The starting design was a nanobody modelled against a GroES-like protein from Strongyloidea. Binding effects here, like the structures behind them, were computed rather than observed.

Target: MSMRAAIVKRFGGPETISIVSDLPRPVIKTGKQVLVRVAAAGVNPVDTYIREGQYAVLPTLPYTPGRDGAGIVEEVGEDVSHVKVGDRVYFLANHTGSAAEYCLTDKMLPPKKAPAWESRI

Starting nanobody: QVQLQESGGGLVQAGGSLRLSCAASGNIWGYLPTGWYRQAPGKEREFVAAINVYFGPNYADSVKGRFTISRDNAKNTVYLQMNSLKPEDTAVYYCASYFSPYWGQGTQVTVSS

Structure prediction before any mutation:
């Protein structure tokens, strides 16, 4: 299975973002991970700093940008009990980036904590 | 698609060191293997270390301070430096990619007491 995703292959301005249509869909590797079908990717000022290479801790290249998002749980690892397939979730993109159709994560945010959505506005 | 090959395992005494390598091929988008896992006899495969997109490397609690993950983009290779090895580190070690369902053959690490 493949997906559309943003890829950054070098640090720089917005022109370094490419959209690809055939990146493989992320695969769960541990029982604690969750695959999310992304409905909204967070846009944060720090994402710009990171893309420009102006941050203390930089991702390895290439990477998919986006540190958080919201979506619907597509698949859960065997040890996951706090969410289930079909749940609407907010998440941190701690394994793959959220600027993609699917994101792999093990960090779900409680519904009361949705600061990334508000910061995009 | 992405093909992964682990190497560098062997037999070592407790307190010793090994460096594992993971080479990737068939990676048309330029992404590298994401991390290391291990499986001891009779146990489930467990997470060891990963290179994180935004947060730097992360490690299982059992290996923190002893193992270091690194990469060489030019060689399309990810490494695991394992120091202060313990008998409980004995396992087959696998590298993996979040963008592939396949596991390689792994490399055996055996730590004698």

Numbering ran sequentially along each chain, not by an antibody scheme. The nanobody sat mainly on target loops. In CDR3, Y98 paired backbones with target V27 and hydrogen-bonded to target H95, while S97 and S100 bonded through their backbones to target K29. CDR2 reached target G66, R67 and N94, and CDR1 lay against target L23.

Introducing S100K gave much looser predicted binding. The serine had made a backbone hydrogen bond to target K29, and with lysine no reliable pose emerged. A long, positive side chain may have been a poor neighbor for that target lysine.

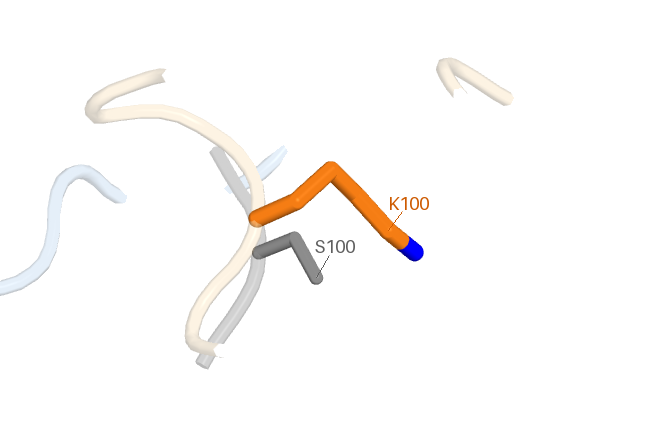
S100K, with no target residue near enough to draw; close-ups show old side chains in gray, new ones in orange and target residues in blue. In every panel, a dashed line is a polar contact in that particular model; the text follows the consensus of the predictions, so the two can differ.

For Y31R/F99W, the computed call was worse. Binder position 31 traded target L23 for P24, while W99 kept phenylalanine's contacts with target P24, P26 and T96 and added L23. Arginine may have suited this nonpolar patch poorly, but the two substitutions were not separated.

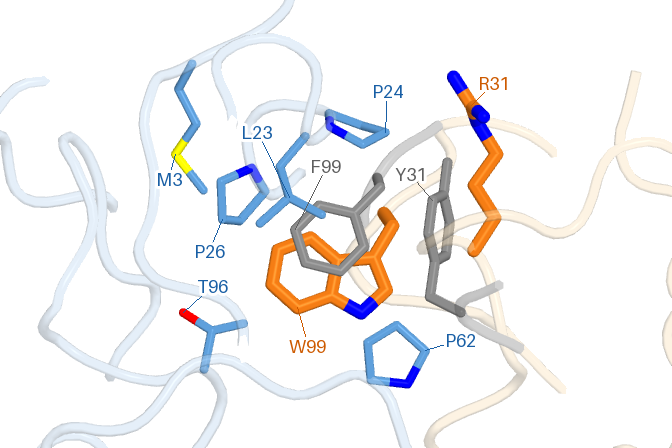
Y31R/F99W beside target L23, P24, P26 and T96.

As a variant of the current lead, A96L was predicted to be a far weaker binder. Alanine had rested against target K29, whereas leucine found no lasting contact, and the binder's Y31 and R71 lost their contacts too. The extra bulk probably disturbed how the nanobody sat.

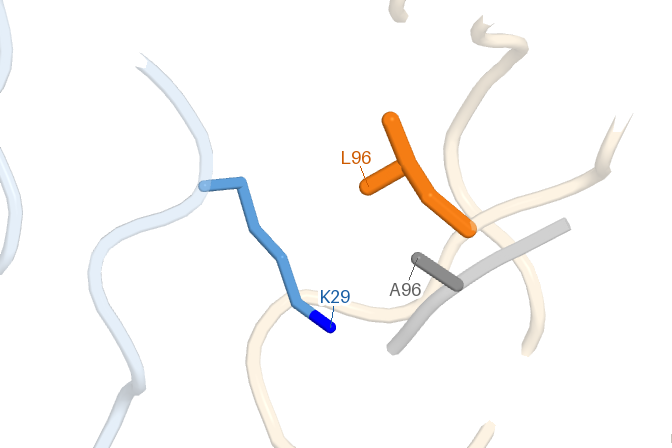
A96L beside target K29.

F99I weakened predicted affinity. Isoleucine kept target P24 but lost P26 and T96, and the binder's W29 slipped off target V20 and D22. A flat ring seemed to cover the prolines better than a shorter, branched side chain.

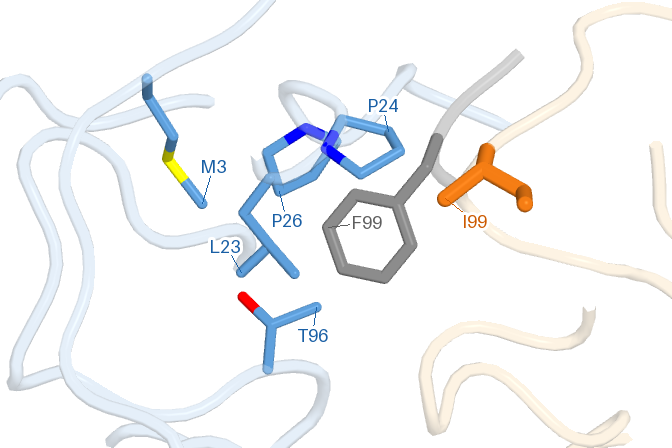
F99I near target P24, P26 and T96.

The modelled verdict on W29H/G56Y was steady binding. H29 gave up target L23 but gained I7 and a hydrogen bond to D22, and Y56 reached target V57, where glycine had made no lasting contact. The added contacts brought no net gain, so neither substitution was kept.

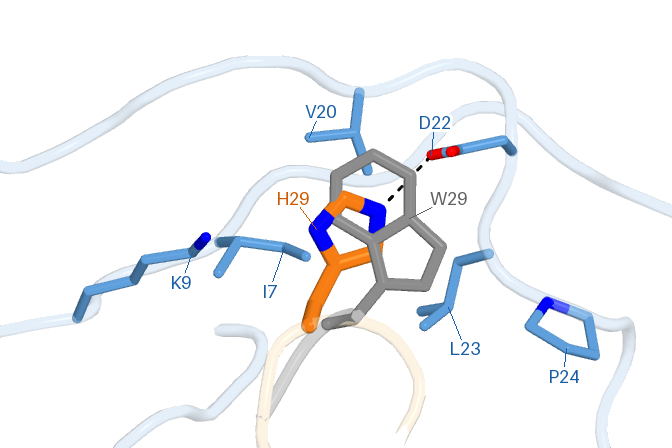
W29H near target I7, V20, D22 and L23.

Y54W was predicted to be unfavorable for binding. Tryptophan retained tyrosine's packing on target I50, G66 and R67 and its bond to the G66 backbone, and added Y63, P65 and A93. The contacts alone did not explain the loss, though the larger ring may have crowded the loop.

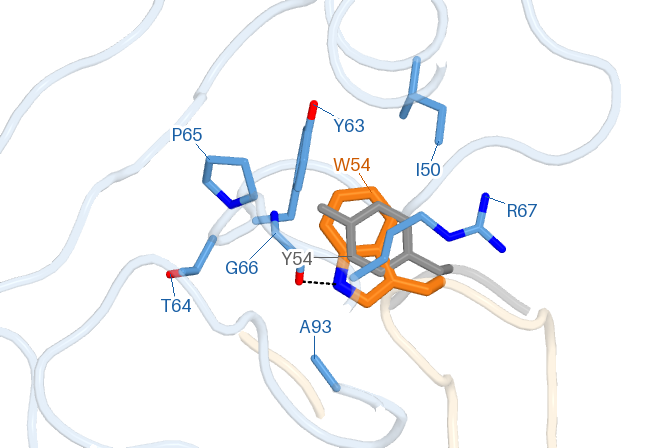
Y54W among target I50, Y63, P65, G66 and R67.

With S97A/F99N, predicted binding became much looser. A97 preserved the backbone bond to target K29, but N99 held only target P24, losing P26 and T96. That echoed F99I and suggested a small polar residue covered the prolines poorly, although alanine may have contributed.

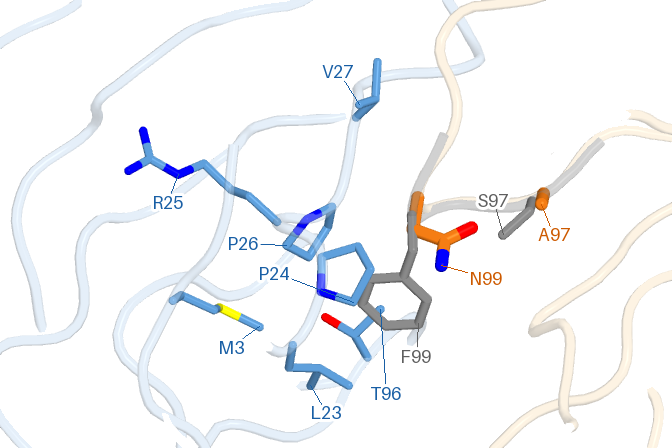
S97A/F99N near target P24, P26 and T96.

The computed call on S97W was worse. The backbone hydrogen bond to target K29 disappeared, and tryptophan only grazed that residue. Its bulk likely shifted the CDR3 backbone out of bonding position.

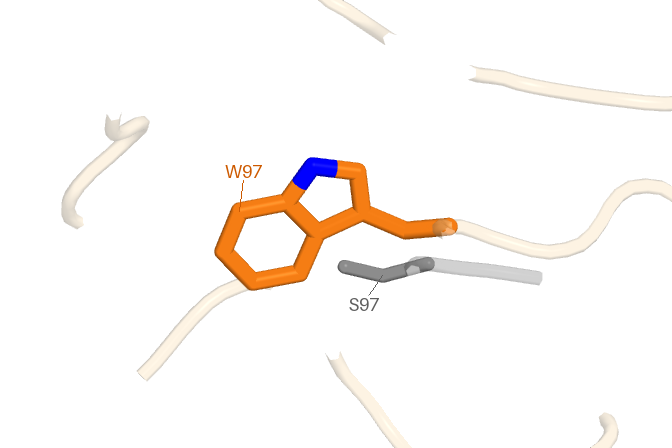
S97W, with no target residue near enough to draw.

Next to the current lead, Y98P/P101G was a far weaker predicted binder, and it had no dependable pose. Y98 had bonded to target V27 and H95 and packed against K29, T96 and L104, while P101 had only brushed target V27 and K29. Proline lacks both the ring hydroxyl and a backbone NH, and glycine could also have loosened the loop.

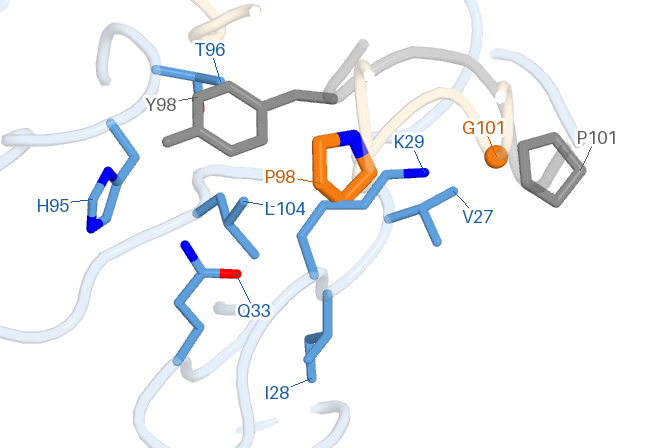
Y98P/P101G overlaid on the earlier pose, near target V27, K29, H95 and L104.

Y98K/S100Q sharply weakened predicted affinity. The model could not place this mutant confidently. It exchanged the well-packed tyrosine for a positive charge near target K29 and also enlarged binder position 100, so either substitution could have been responsible.

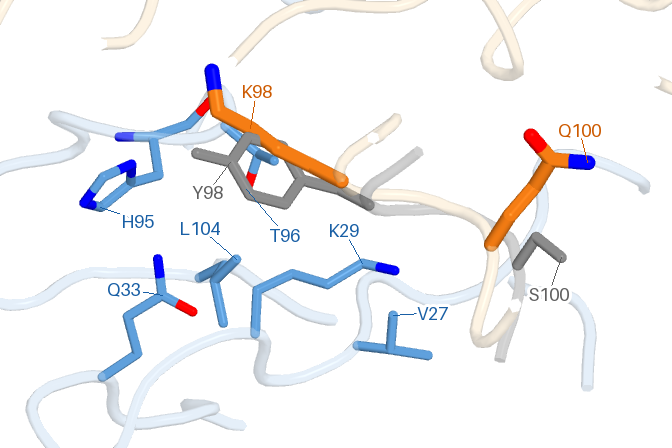
Y98K/S100Q near target V27, K29, H95 and L104.

For S97G, the modelled verdict was steady. Glycine kept the backbone bond to target K29, suggesting that the serine hydroxyl was dispensable. The binder's W29 and Y31 gained hydrogen bonds to target D22 and T64 without a net benefit, and serine stayed.

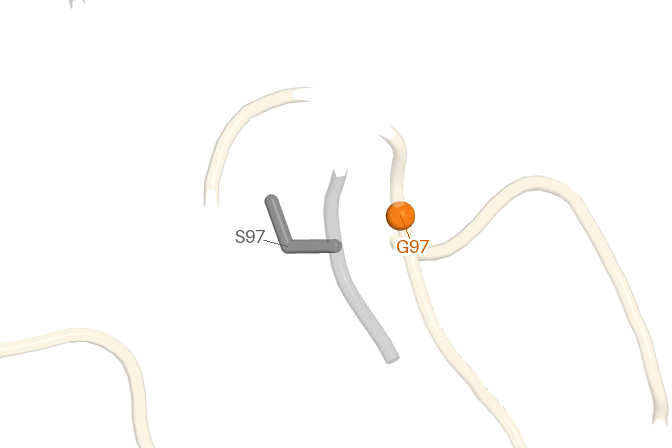
S97G, with no target residue near enough to draw.

W29F/Y54S was predicted to be favorable for binding and became the current lead. F29 kept target D22 and L23 but lost V20. S54 left target I50 and R67 for Y63 and P65, still bonding to the G66 backbone.

Meanwhile, the binder's N52 gained hydrogen bonds to the backbones of target T60 and P62, and its framework F47 met target H95. A smaller residue at binder position 54 may have let CDR2 settle differently, consistent with the Y54W result, but neither substitution was tested alone.

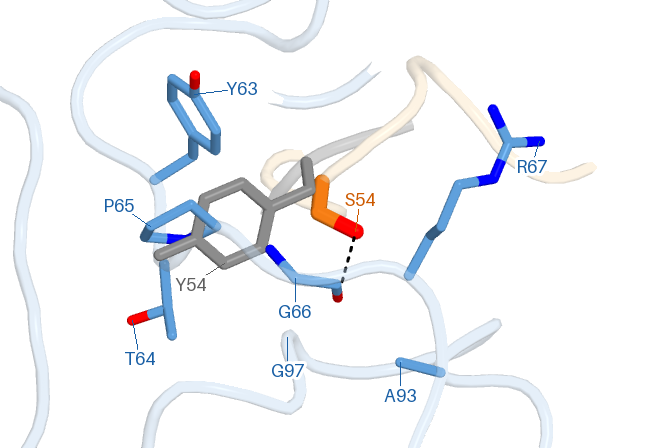
Y54S near target Y63, P65 and G66, with the old binder overlaid on the new pose.

Introducing S54Y/S97A made predicted binding much looser. The restored tyrosine returned to target I50 and R67, and the binder's N52 lost both of its new backbone bonds. A97 still bonded to target K29. This fitted the idea that bulk at binder position 54 displaced CDR2, though S97A had now appeared in two poor mutants and could not be cleared.

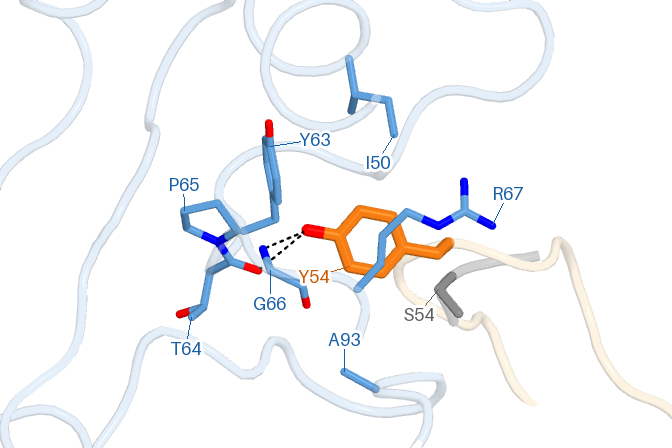
S54Y near target I50, G66 and R67, with the old binder overlaid on the new pose.

For F55Y, the computed call was better, and it joined W29F/Y54S in the current lead. The ring still packed against target R67, A93 and N94, and the residue now hydrogen-bonded to the R67 backbone. The added hydroxyl probably supplied that bond without costing any packing.

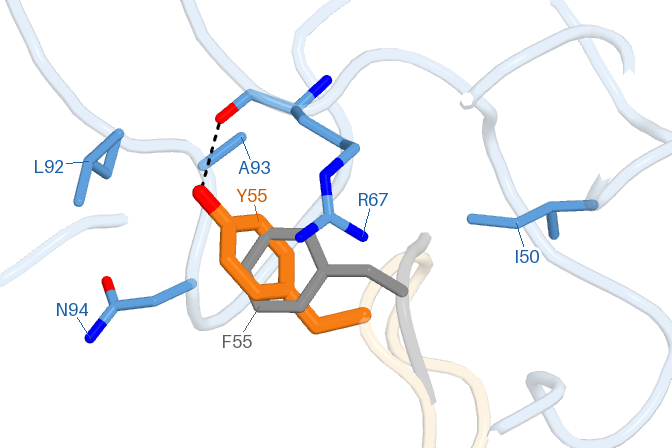
F55Y beside target R67, A93 and N94.

N52Y was expected to bind far more weakly than the current lead. Asparagine had bonded to the backbones of target T60 and P62, and tyrosine yielded no trustworthy pose. A large ring presumably could not fit where the compact amide had.

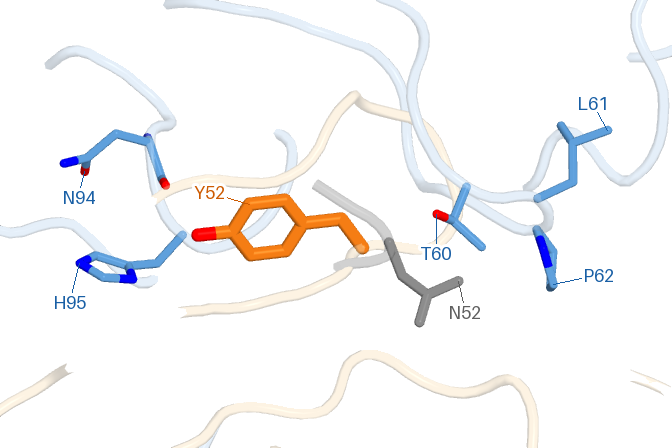
N52Y overlaid on the earlier pose, near target T60, P62 and N94.

N52K/S100G greatly weakened predicted affinity, leaving the pose unresolved. Lysine was a poor mimic of the amide that had bonded to target T60 and P62, and glycine may have made the backbone facing target K29 too flexible. Their shares of the loss were unknown.

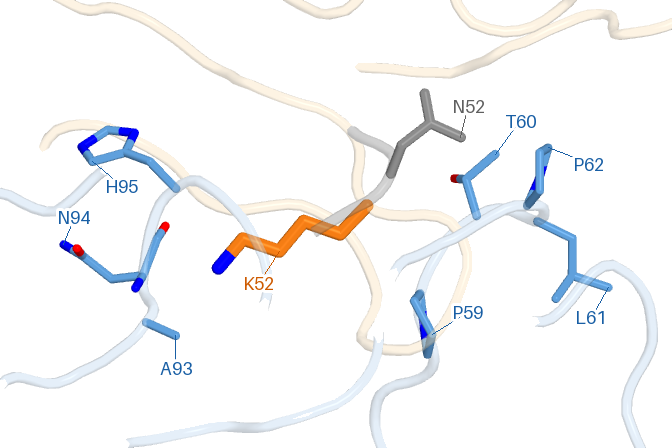
N52K overlaid on the earlier pose, near target T60, P62 and H95.

The modelled verdict on Y31M/S100I was much worse, again without a credible pose. In the current lead, Y31 packed against target I7, L23, P62 and Y63 and hydrogen-bonded to T64. Methionine lacked its ring and hydroxyl, while isoleucine added branching at the residue bonded to target K29. Either could have mattered.

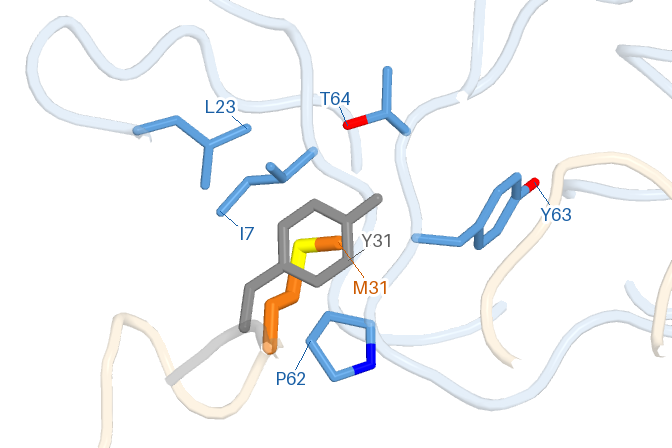
Y31M among target I7, L23, P62, Y63 and T64.

I51Y/N52I was predicted to be strongly unfavorable for binding. The nanobody moved to a different pose, where Y51 had no lasting replacement for isoleucine's contact with target T60, and I52 lay against target Y90. Losing the amide's bonds to target T60 and P62 was a plausible cause, though I51Y was not isolated.

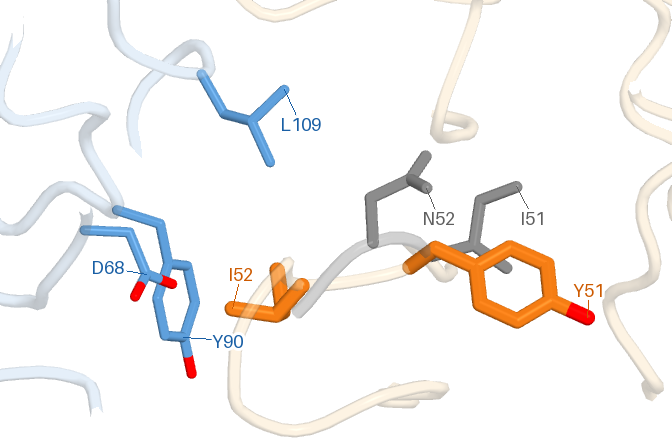
I51Y/N52I near target D68, Y90 and L109, with the old binder overlaid on the new pose.

The best design overall carried W29F/Y54S/F55Y. It had a confidently modelled interface and was predicted to bind far better than the start.

Final nanobody: QVQLQESGGGLVQAGGSLRLSCAASGNIFGYLPTGWYRQAPGKEREFVAAINVSYGPNYADSVKGRFTISRDNAKNTVYLQMNSLKPEDTAVYYCASYFSPYWGQGTQVTVSS

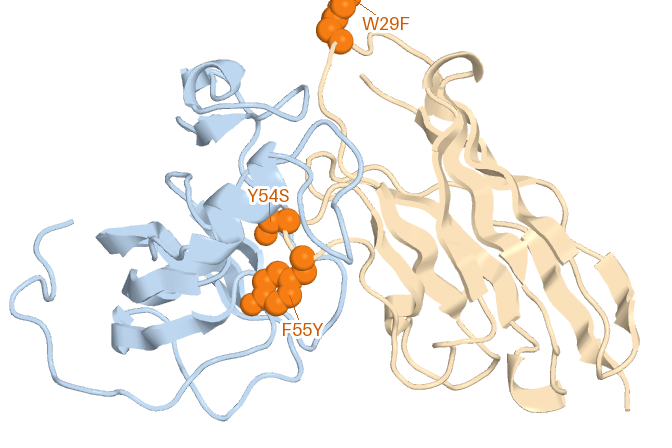
The final complex, with the target in pale blue, the binder in pale orange and the side chains changed from the start as orange spheres.

For this target, the predictions favored a binder that hydrogen-bonded to exposed loop backbone. In CDR2, that meant a compact amide at 52 for target T60 and P62, probably a small residue at 54 beside target G66, and tyrosine at 55 for target R67. The binder's Y31 and Y98 combined ring packing with hydrogen bonds, to target T64 and to target V27 and H95 respectively, although both were only replaced alongside other substitutions.

Around target K29, the predictions favored small binder residues: alanine at 96, serine or glycine at 97, and serine at 100. Phenylalanine at binder position 99 suited the nonpolar patch around target P24. They disfavored bulk at binder positions 52, 54, 96 and 97, lysine at 100, and giving up the ring at 99. Extra contacts alone did not reliably improve predicted binding.